Target, a PaaI family thioesterase from Pseudomonadota: MSLLSKDAQIFLATGFKSAPVAKTMGLILTYDDEGNAQIAWKREPGYDHGMGDTHGGIFCTMLDSAGWFTVAAQCKKMVVTSDLHVRMLQPAKQQDLVATARMVRSGGKLAVASMELHSADGQLVATGTASFAILGDLPI

Starting antibody Fv: VH: QITLKESGPTLVKPTQTLTLTCTVSGFSLTSYQVNWIRQPPGKALEWLGVIFSAGSTMYNAAFMSRLTITKDNSKNQVVLTMNNMDPVDTATYYCARYIDGLPVPLFAYWGQGTLVTVSS VL: DIQMTQSPSSLSASVGDRVTITCKASQDISFYLAWYQQKPGKAPKLLIYDASIRLTGVPDRFSGSGYGTDFTFTISSLQPEDIATYFCQQDYAFPVTFGQGTKLEIK

Modelled complex:
Amino acid sequence: MSLLSKDAQIFLATGFKSAPVAKTMGLILTYDDEGNAQIAWKREPGYDHGMGDTHGGIFCTMLDSAGWFTVAAQCKKMVVTSDLHVRMLQPAKQQDLVATARMVRSGGKLAVASMELHSADGQLVATGTASFAILGDLPI
Amino acid sequence: QITLKESGPTLVKPTQTLTLTCTVSGFSLTSYQVNWIRQPPGKALEWLGVIFSAGSTMYNAAFMSRLTITKDNSKNQVVLTMNNMDPVDTATYYCARYIDGLPVPLFAYWGQGTLVTVSS
Amino acid sequence: DIQMTQSPSSLSASVGDRVTITCKASQDISFYLAWYQQKPGKAPKLLIYDASIRLTGVPDRFSGSGYGTDFTFTISSLQPEDIATYFCQQDYAFPVTFGQGTKLEIK
Repeated sequence: MSLLSKDAQIFLATGFKSAPVAKTMGLILTYDDEGNAQIAWKREPGYDHGMGDTHGGIFCTMLDSAGWFTVAAQCKKMVVTSDLHVRMLQPAKQQDLVATARMVRSGGKLAVASMELHSADGQLVATGTASFAILGDLPI
Repeated sequence: QITLKESGPTLVKPTQTLTLTCTVSGFSLTSYQVNWIRQPPGKALEWLGVIFSAGSTMYNAAFMSRLTITKDNSKNQVVLTMNNMDPVDTATYYCARYIDGLPVPLFAYWGQGTLVTVSS
Repeated sequence: DIQMTQSPSSLSASVGDRVTITCKASQDISFYLAWYQQKPGKAPKLLIYDASIRLTGVPDRFSGSGYGTDFTFTISSLQPEDIATYFCQQDYAFPVTFGQGTKLEIK
């Protein structure tokens, strides 16, 4: 068994199942073997912009979530997003989406993650970086 | 290989404090959480709480006013303390650990359980 | 808290019979439901998670299905060693909660 914080992943993933944004959008949180969060989303037309494809706000929500849950689990900290920078590269083309993240830097008061959003056909739809302010320990 | 074993008194009088010890083997308490779960006779299992590897606890709100879970990592022991016992607290008490390989609160490793009877 | 209600509470069946047990959640829990077997005098054994996925080593006569609030556990051909109490657990939210169990007996 890895010394990675499985307790943090269990705590966070269970809490996310009932989080209002996760329920409303249908977001599914999993973790890979390296402790990075994966946010999966099944395409739902109700989240389209007026031109009939997935709204860019969904990209931002997924990227922020992937970064947040990666940092929170790996640092074992409660965090809040202080900034999110997103570069939208191409449309989703009405596909299911997956956001992934990795830790870039962690410090005592701030952590940084980078994130990628891919469509089901494997295309890179967006990238992001975010800073997370560290609020305190997770209750684990 | 992985084992958990509950020990402690089997008879407790109403209003007394129950103390049970879970002794673990085959894994480190610095790496894994341990849960306490009870089963009243003929009724559903009830999750009482968990002590995480780093020492923080989470309790079922129904029991948190009288429940404490502590551990000693070097002795491989997790201790349940439950105050103000009542006959309705008669149950088999288990300690348990989550399944490996999935980040989910499902229980794959259980102790044998110990029946605690609360009566005058 | 999420209430889990099982039916029937007990069941008597013959070797070779198909056995079906149901579990109902008090709210939508998606597919986050597990099934356990508890043989007399023993600790529970996890059989199925995510409503339908068998753990490695669990015989394929055991199966599960369902989504939302209504879940079903099936033994396709009952064997003598299947005498046990079967119960569900939701892992959708803390506190995790369990059904009261279905006691299965062989005629």

The site centers on a helical stretch near the target's amino terminus, together with its last residue, Ile140. The heavy chain meets target Asp7, Gln9, Ile10 and Ile140, while the light chain meets target Thr14, Lys17 and Ser18. Numbering runs sequentially along each chain.

Every structure and outcome here reflects a prediction model's reading of the interface, not a laboratory measurement. Each trial makes one substitution in the parent, the best design so far, and only improvements carry forward.

## Trial 1: heavy Gln33

Histidine in place of heavy Gln33, in CDR-H1, is expected to reduce affinity greatly. The glutamine only grazes target Asp7, yet the variant cannot be placed reliably on the target. A rigid ring may fit poorly where a flexible amide sits, though so light a contact explains little.

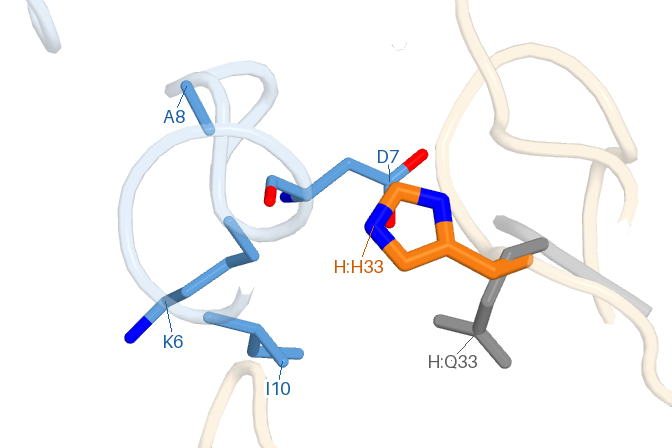
Histidine (orange) in place of heavy Gln33 (gray), overlaid on the parent's pose, with target Lys6, Asp7, Ala8 and Ile10 in blue. These views use one predicted model apiece and draw its polar contacts as dashes; a bond that most other predictions lack is treated as absent in the text.

## Trial 2: heavy Ser56

With aspartate in place of heavy Ser56, in CDR-H2, computed binding goes down sharply. The serine lies against target Ile140 and hydrogen-bonds to its backbone; the variant has no dependable bound arrangement. Aspartate lacks the hydroxyl donor, and its charge may be unwelcome near the target's carboxyl terminus.

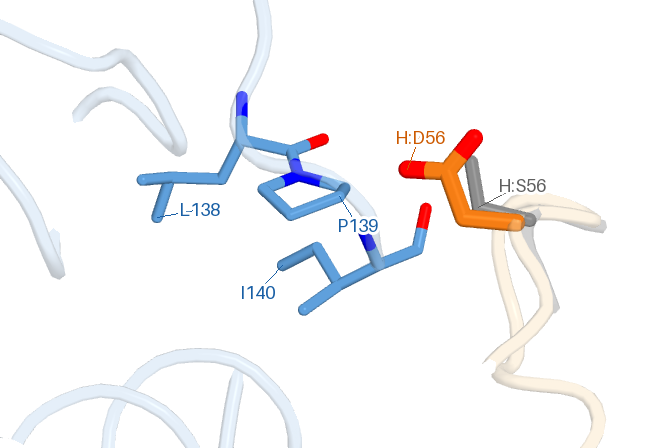
Aspartate in place of heavy Ser56, overlaid on the parent's pose beside target Leu138, Pro139 and Ile140.

## Trial 3: heavy Ser53

Arginine in place of heavy Ser53 is expected to reduce affinity severely. This CDR-H2 serine hydrogen-bonds to target Asp7 through both backbone and side chain. Although arginine could pair with a carboxylate, no convincing complex emerges, which suggests that the position needs a compact donor.

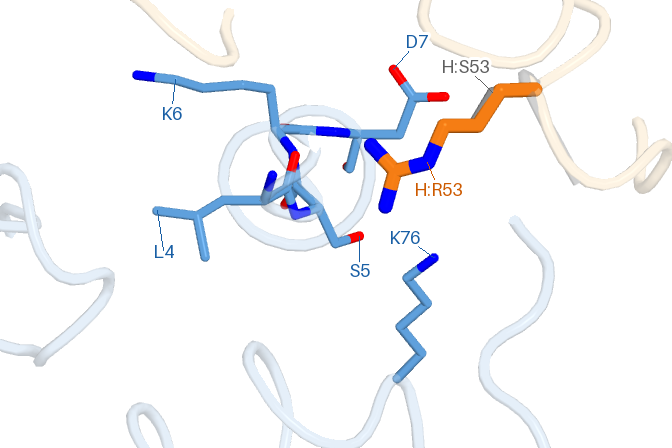
Arginine in place of heavy Ser53, overlaid on the parent's pose near target Lys6, Asp7 and Lys76.

## Trial 4: heavy Phe52

Computed binding goes far down with lysine in place of heavy Phe52. The parent's CDR-H2 ring rests against target Asp7 and Ile140, whereas the variant's placement is uncertain. A flexible, charged chain probably cannot supply the same broad packing surface.

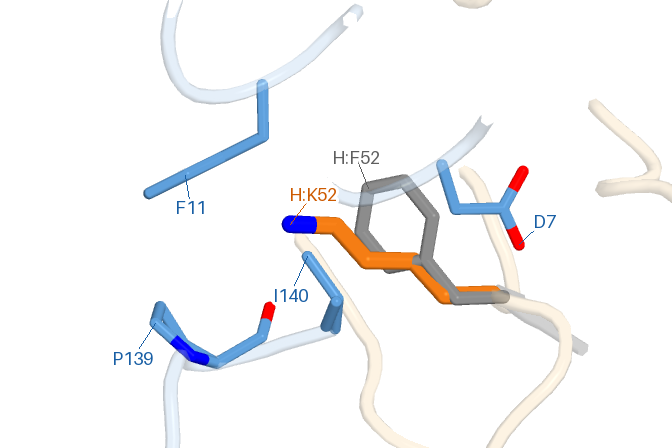
Lysine in place of heavy Phe52, overlaid on the parent's pose with target Asp7, Phe11, Pro139 and Ile140.

## Trial 5: light Tyr32

Valine in place of light Tyr32, in CDR-L1, is expected to reduce affinity greatly. The tyrosine lies against target Lys17, and without it the prediction settles on no reliable pose. Valine may be too short to support the lysine's long side chain.

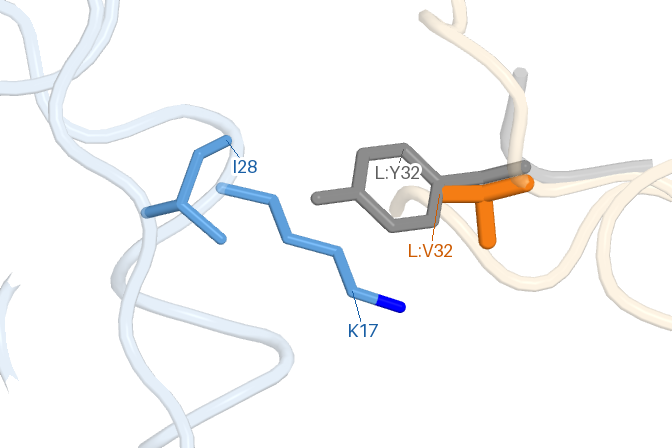
Valine in place of light Tyr32, overlaid on the parent's pose near target Lys17 and Ile28.

## Trial 6: heavy Val104

With alanine in place of heavy Val104, in CDR-H3, computed binding goes up sharply, and the variant becomes the parent. Valine only brushes target Ile10, and alanine only brushes Ile10 and Lys17. The larger change is next door, where heavy Pro103 gives up target Ile10 and settles against target Ala13 and Tyr31. The smaller side chain may let the loop seat itself better.

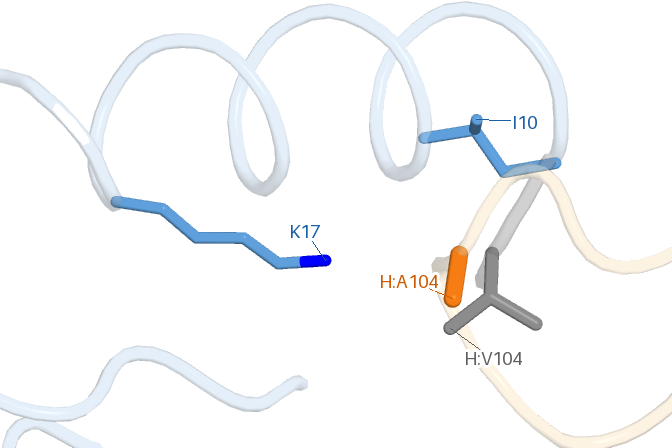
Alanine in place of heavy Val104, with target Ile10 and Lys17.

## Trial 7: heavy Pro105

Isoleucine in place of heavy Pro105 is expected to reduce affinity by a wide margin. The CDR-H3 proline packs against target Ile10, while isoleucine meets Thr14 instead. A new contact between heavy Met58 and target Phe11 does not compensate. Proline plausibly serves both to cover Ile10 and to restrain the loop.

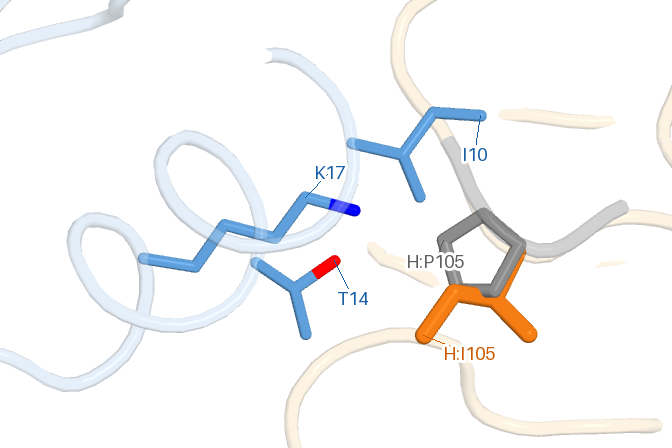
Isoleucine in place of heavy Pro105, with target Ile10, Thr14 and Lys17.

## Trial 8: light Asp91

Serine in place of light Asp91, in CDR-L3, sends computed binding steeply down. The backbone hydrogen bond to target Lys17 survives, but the salt bridge goes, and heavy Pro105 leaves target Ile10. Light Tyr92 gains a hydrogen bond to the Lys17 backbone, apparently a poor exchange for the charge pair.

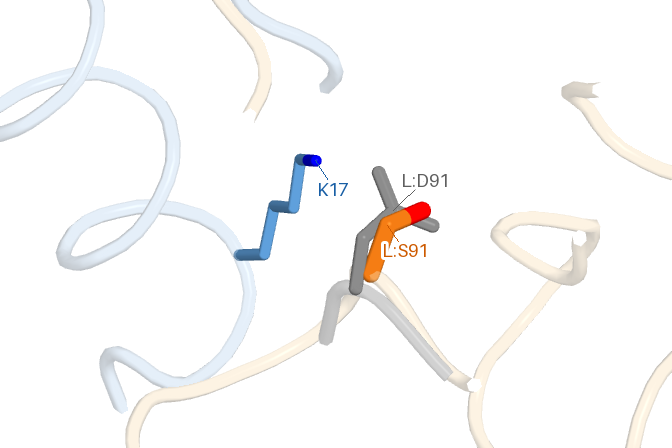
Serine in place of light Asp91, with target Lys17.

## Trial 9: heavy Phe52

Tryptophan in place of heavy Phe52 is expected to enhance affinity, and it joins heavy Ala104 in the parent. The indole keeps the contacts with target Asp7 and Ile140 and extends to Ile10 and Phe11. Heavy Met58 also meets target Phe11. The larger aromatic face seems to fill this mostly nonpolar patch more completely.

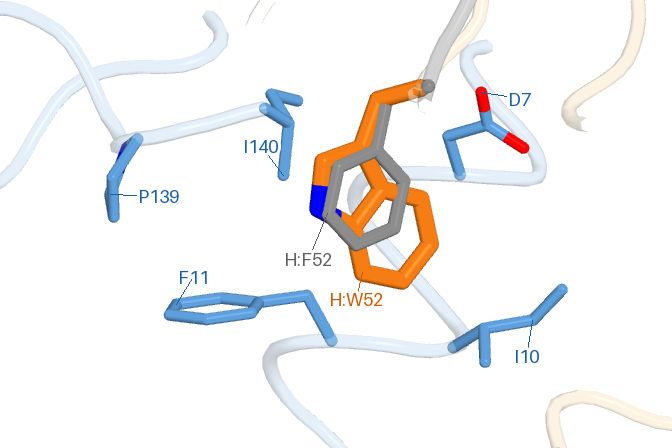
Tryptophan in place of heavy Phe52, with target Asp7, Ile10, Phe11 and Ile140.

## Trial 10: heavy Ser56

Threonine in place of heavy Ser56 leaves computed binding about level, so serine stays. In this parent, serine touches target Pro139 and Ile140 and hydrogen-bonds to the Ile140 backbone; threonine retains only the Ile140 packing. Heavy Trp52 also loses target Ile10 and Phe11, and heavy Met58 loses Phe11. The contacts do not explain the tolerance, which cautions against crediting any one of them too heavily.

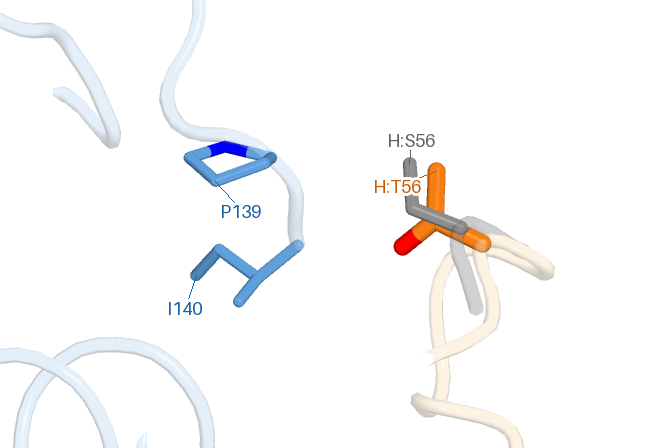
Threonine in place of heavy Ser56, with target Pro139 and Ile140.

## Trial 11: light Tyr32

Computed binding goes down with asparagine in place of light Tyr32. Like tyrosine, asparagine touches target Lys17, and it even adds a hydrogen bond to it. Taken with the valine result, this suggests that a broad ring beside the lysine is worth more than a small side chain, polar or not.

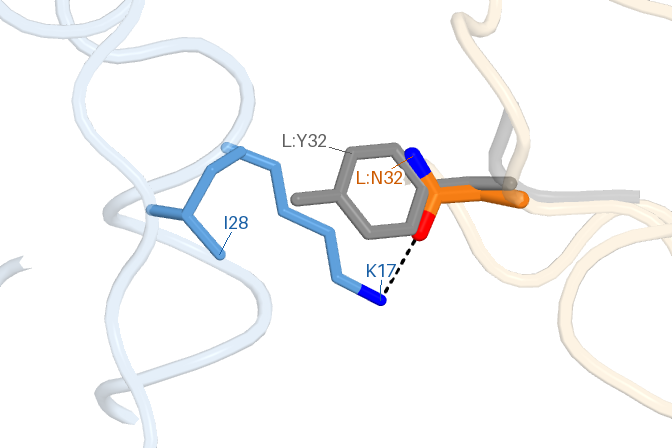
Asparagine in place of light Tyr32, with target Lys17 and Ile28.

## Trial 12: heavy Trp52

Leucine in place of heavy Trp52 is expected to reduce affinity greatly. It still reaches target Asp7 and Ile140, but not Ile10 or Phe11. Heavy Gln33 loses a hydrogen bond that it makes to Asp7 in the parent, and heavy Ser56 no longer packs against Ile140. Hydrophobicity alone appears insufficient here.

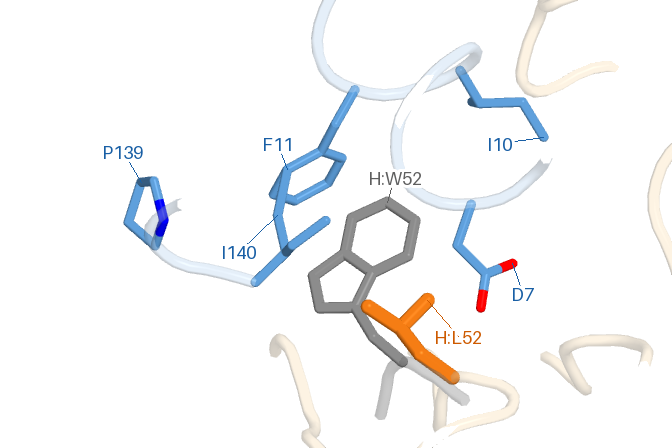
Leucine in place of heavy Trp52, with target Asp7, Ile10, Phe11 and Ile140.

## Trial 13: heavy Tyr98

With phenylalanine in place of heavy Tyr98, in CDR-H3, predicted affinity is essentially unchanged, and the parent stands. Either ring rests on target Ile10, so the hydroxyl seems dispensable.

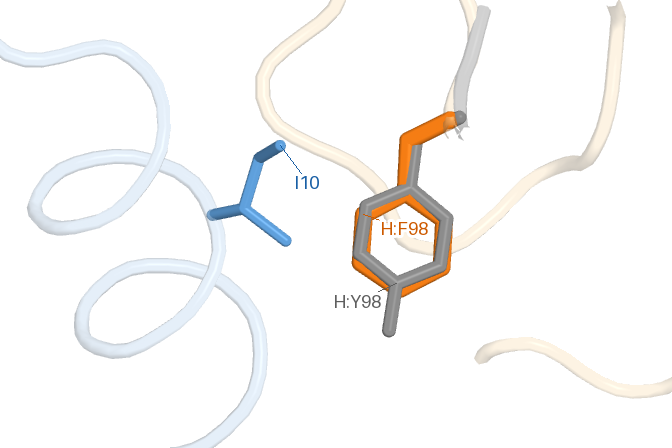
Phenylalanine in place of heavy Tyr98, with target Ile10.

## Trial 14: heavy Gly55

Asparagine in place of heavy Gly55 makes little difference to computed binding and is not kept. Both residues merely skim target Ile140, suggesting spare room at this edge of CDR-H2.

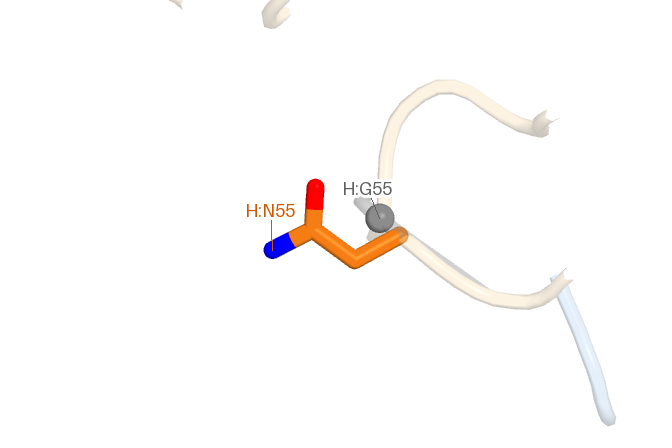
Asparagine in place of heavy Gly55, with no target residue near enough to be drawn.

## Trial 15: heavy Trp52

With serine in place of heavy Trp52, computed binding goes down steeply. Packing across target Asp7, Ile10, Phe11 and Ile140 shrinks to glancing contact with Asp7 and Ile140, and heavy Gln33 again loses its bond to Asp7. Light Tyr92 picks up target Lys23 without making good the loss. The series at heavy position 52 points to a need for a large aromatic ring.

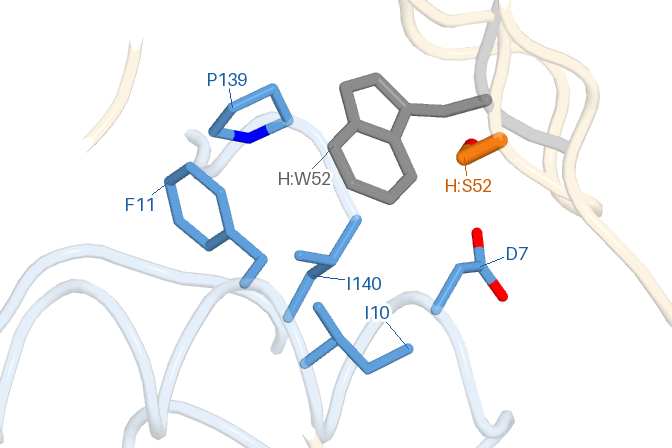
Serine in place of heavy Trp52, with target Asp7, Ile10, Phe11 and Ile140.

## Trial 16: light Asp91

Tryptophan in place of light Asp91 is expected to reduce affinity severely. Simple packing against target Lys17 replaces the salt bridge and backbone hydrogen bond, although light Tyr92 gains a bond to the lysine's backbone. Heavy Pro103 loses target Ala13 and Tyr31, and light Phe31 loses target Ile28. As with serine, the missing charge is a likely cause, and here bulk may also disturb the neighboring loops.

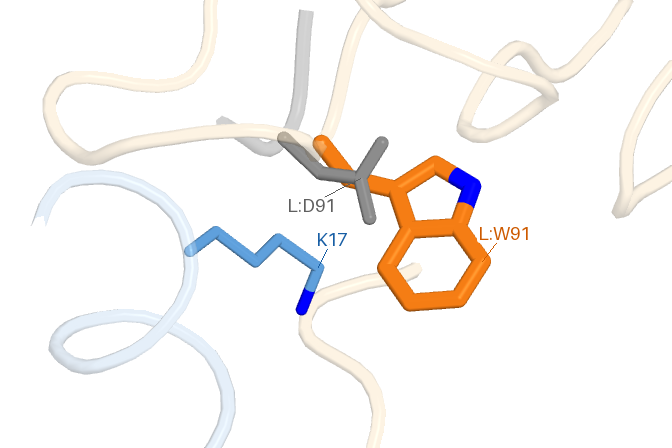
Tryptophan in place of light Asp91, with target Lys17.

## Trial 17: heavy Ala54

Computed binding holds roughly steady with threonine in place of heavy Ala54, in CDR-H2, so alanine remains. Threonine packs against target Ile140, which alanine hardly reaches, while heavy Trp52 loses target Ile10. The two changes may offset each other, or both may matter little.

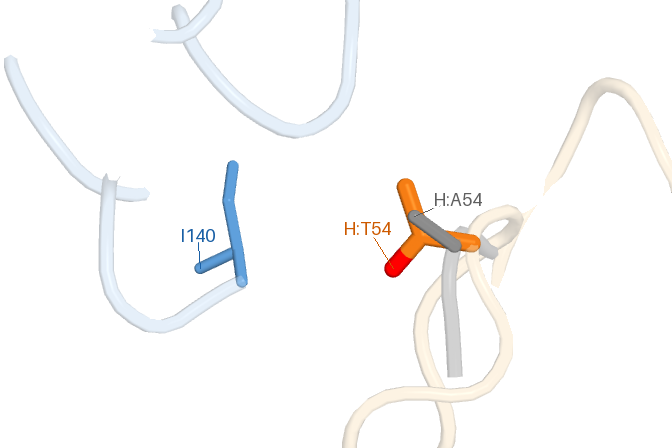
Threonine in place of heavy Ala54, with target Ile140.

## What the site favors

The best design carries heavy Ala104 and heavy Trp52. Its interface is predicted with confidence, and its computed binding is far above that of the start.

Final antibody Fv: VH: QITLKESGPTLVKPTQTLTLTCTVSGFSLTSYQVNWIRQPPGKALEWLGVIWSAGSTMYNAAFMSRLTITKDNSKNQVVLTMNNMDPVDTATYYCARYIDGLPAPLFAYWGQGTLVTVSS VL: DIQMTQSPSSLSASVGDRVTITCKASQDISFYLAWYQQKPGKAPKLLIYDASIRLTGVPDRFSGSGYGTDFTFTISSLQPEDIATYFCQQDYAFPVTFGQGTKLEIK

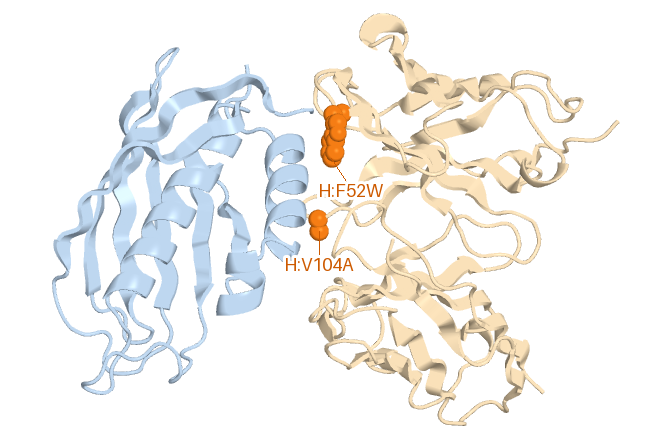
The final complex, with the target pale blue, the binder pale orange, and the side chains of heavy Trp52 and Ala104 as orange spheres.

On the heavy chain, the predictions favor a large aromatic residue at position 52, preferably tryptophan, spanning the target's helix and Ile140. Beside it, Ser53 and Gln33 hydrogen-bond to target Asp7, and a small, neutral serine or threonine at 56 meets target Ile140. In CDR-H3, an aromatic ring at 98 and proline at 105 cover target Ile10, while a small alanine at 104 appears to let Pro103 reach target Ala13 and Tyr31. On the light chain, they favor a carboxylate at 91 and an aromatic ring at 32, both directed at target Lys17.

Heavy positions 54 and 55 tolerate the modest substitutions tried, without predicted gain. The changes to avoid are removing the ring at heavy 52 or light 32, neutralizing light 91, and placing histidine at heavy 33, arginine at heavy 53, aspartate at heavy 56 or isoleucine at heavy 105.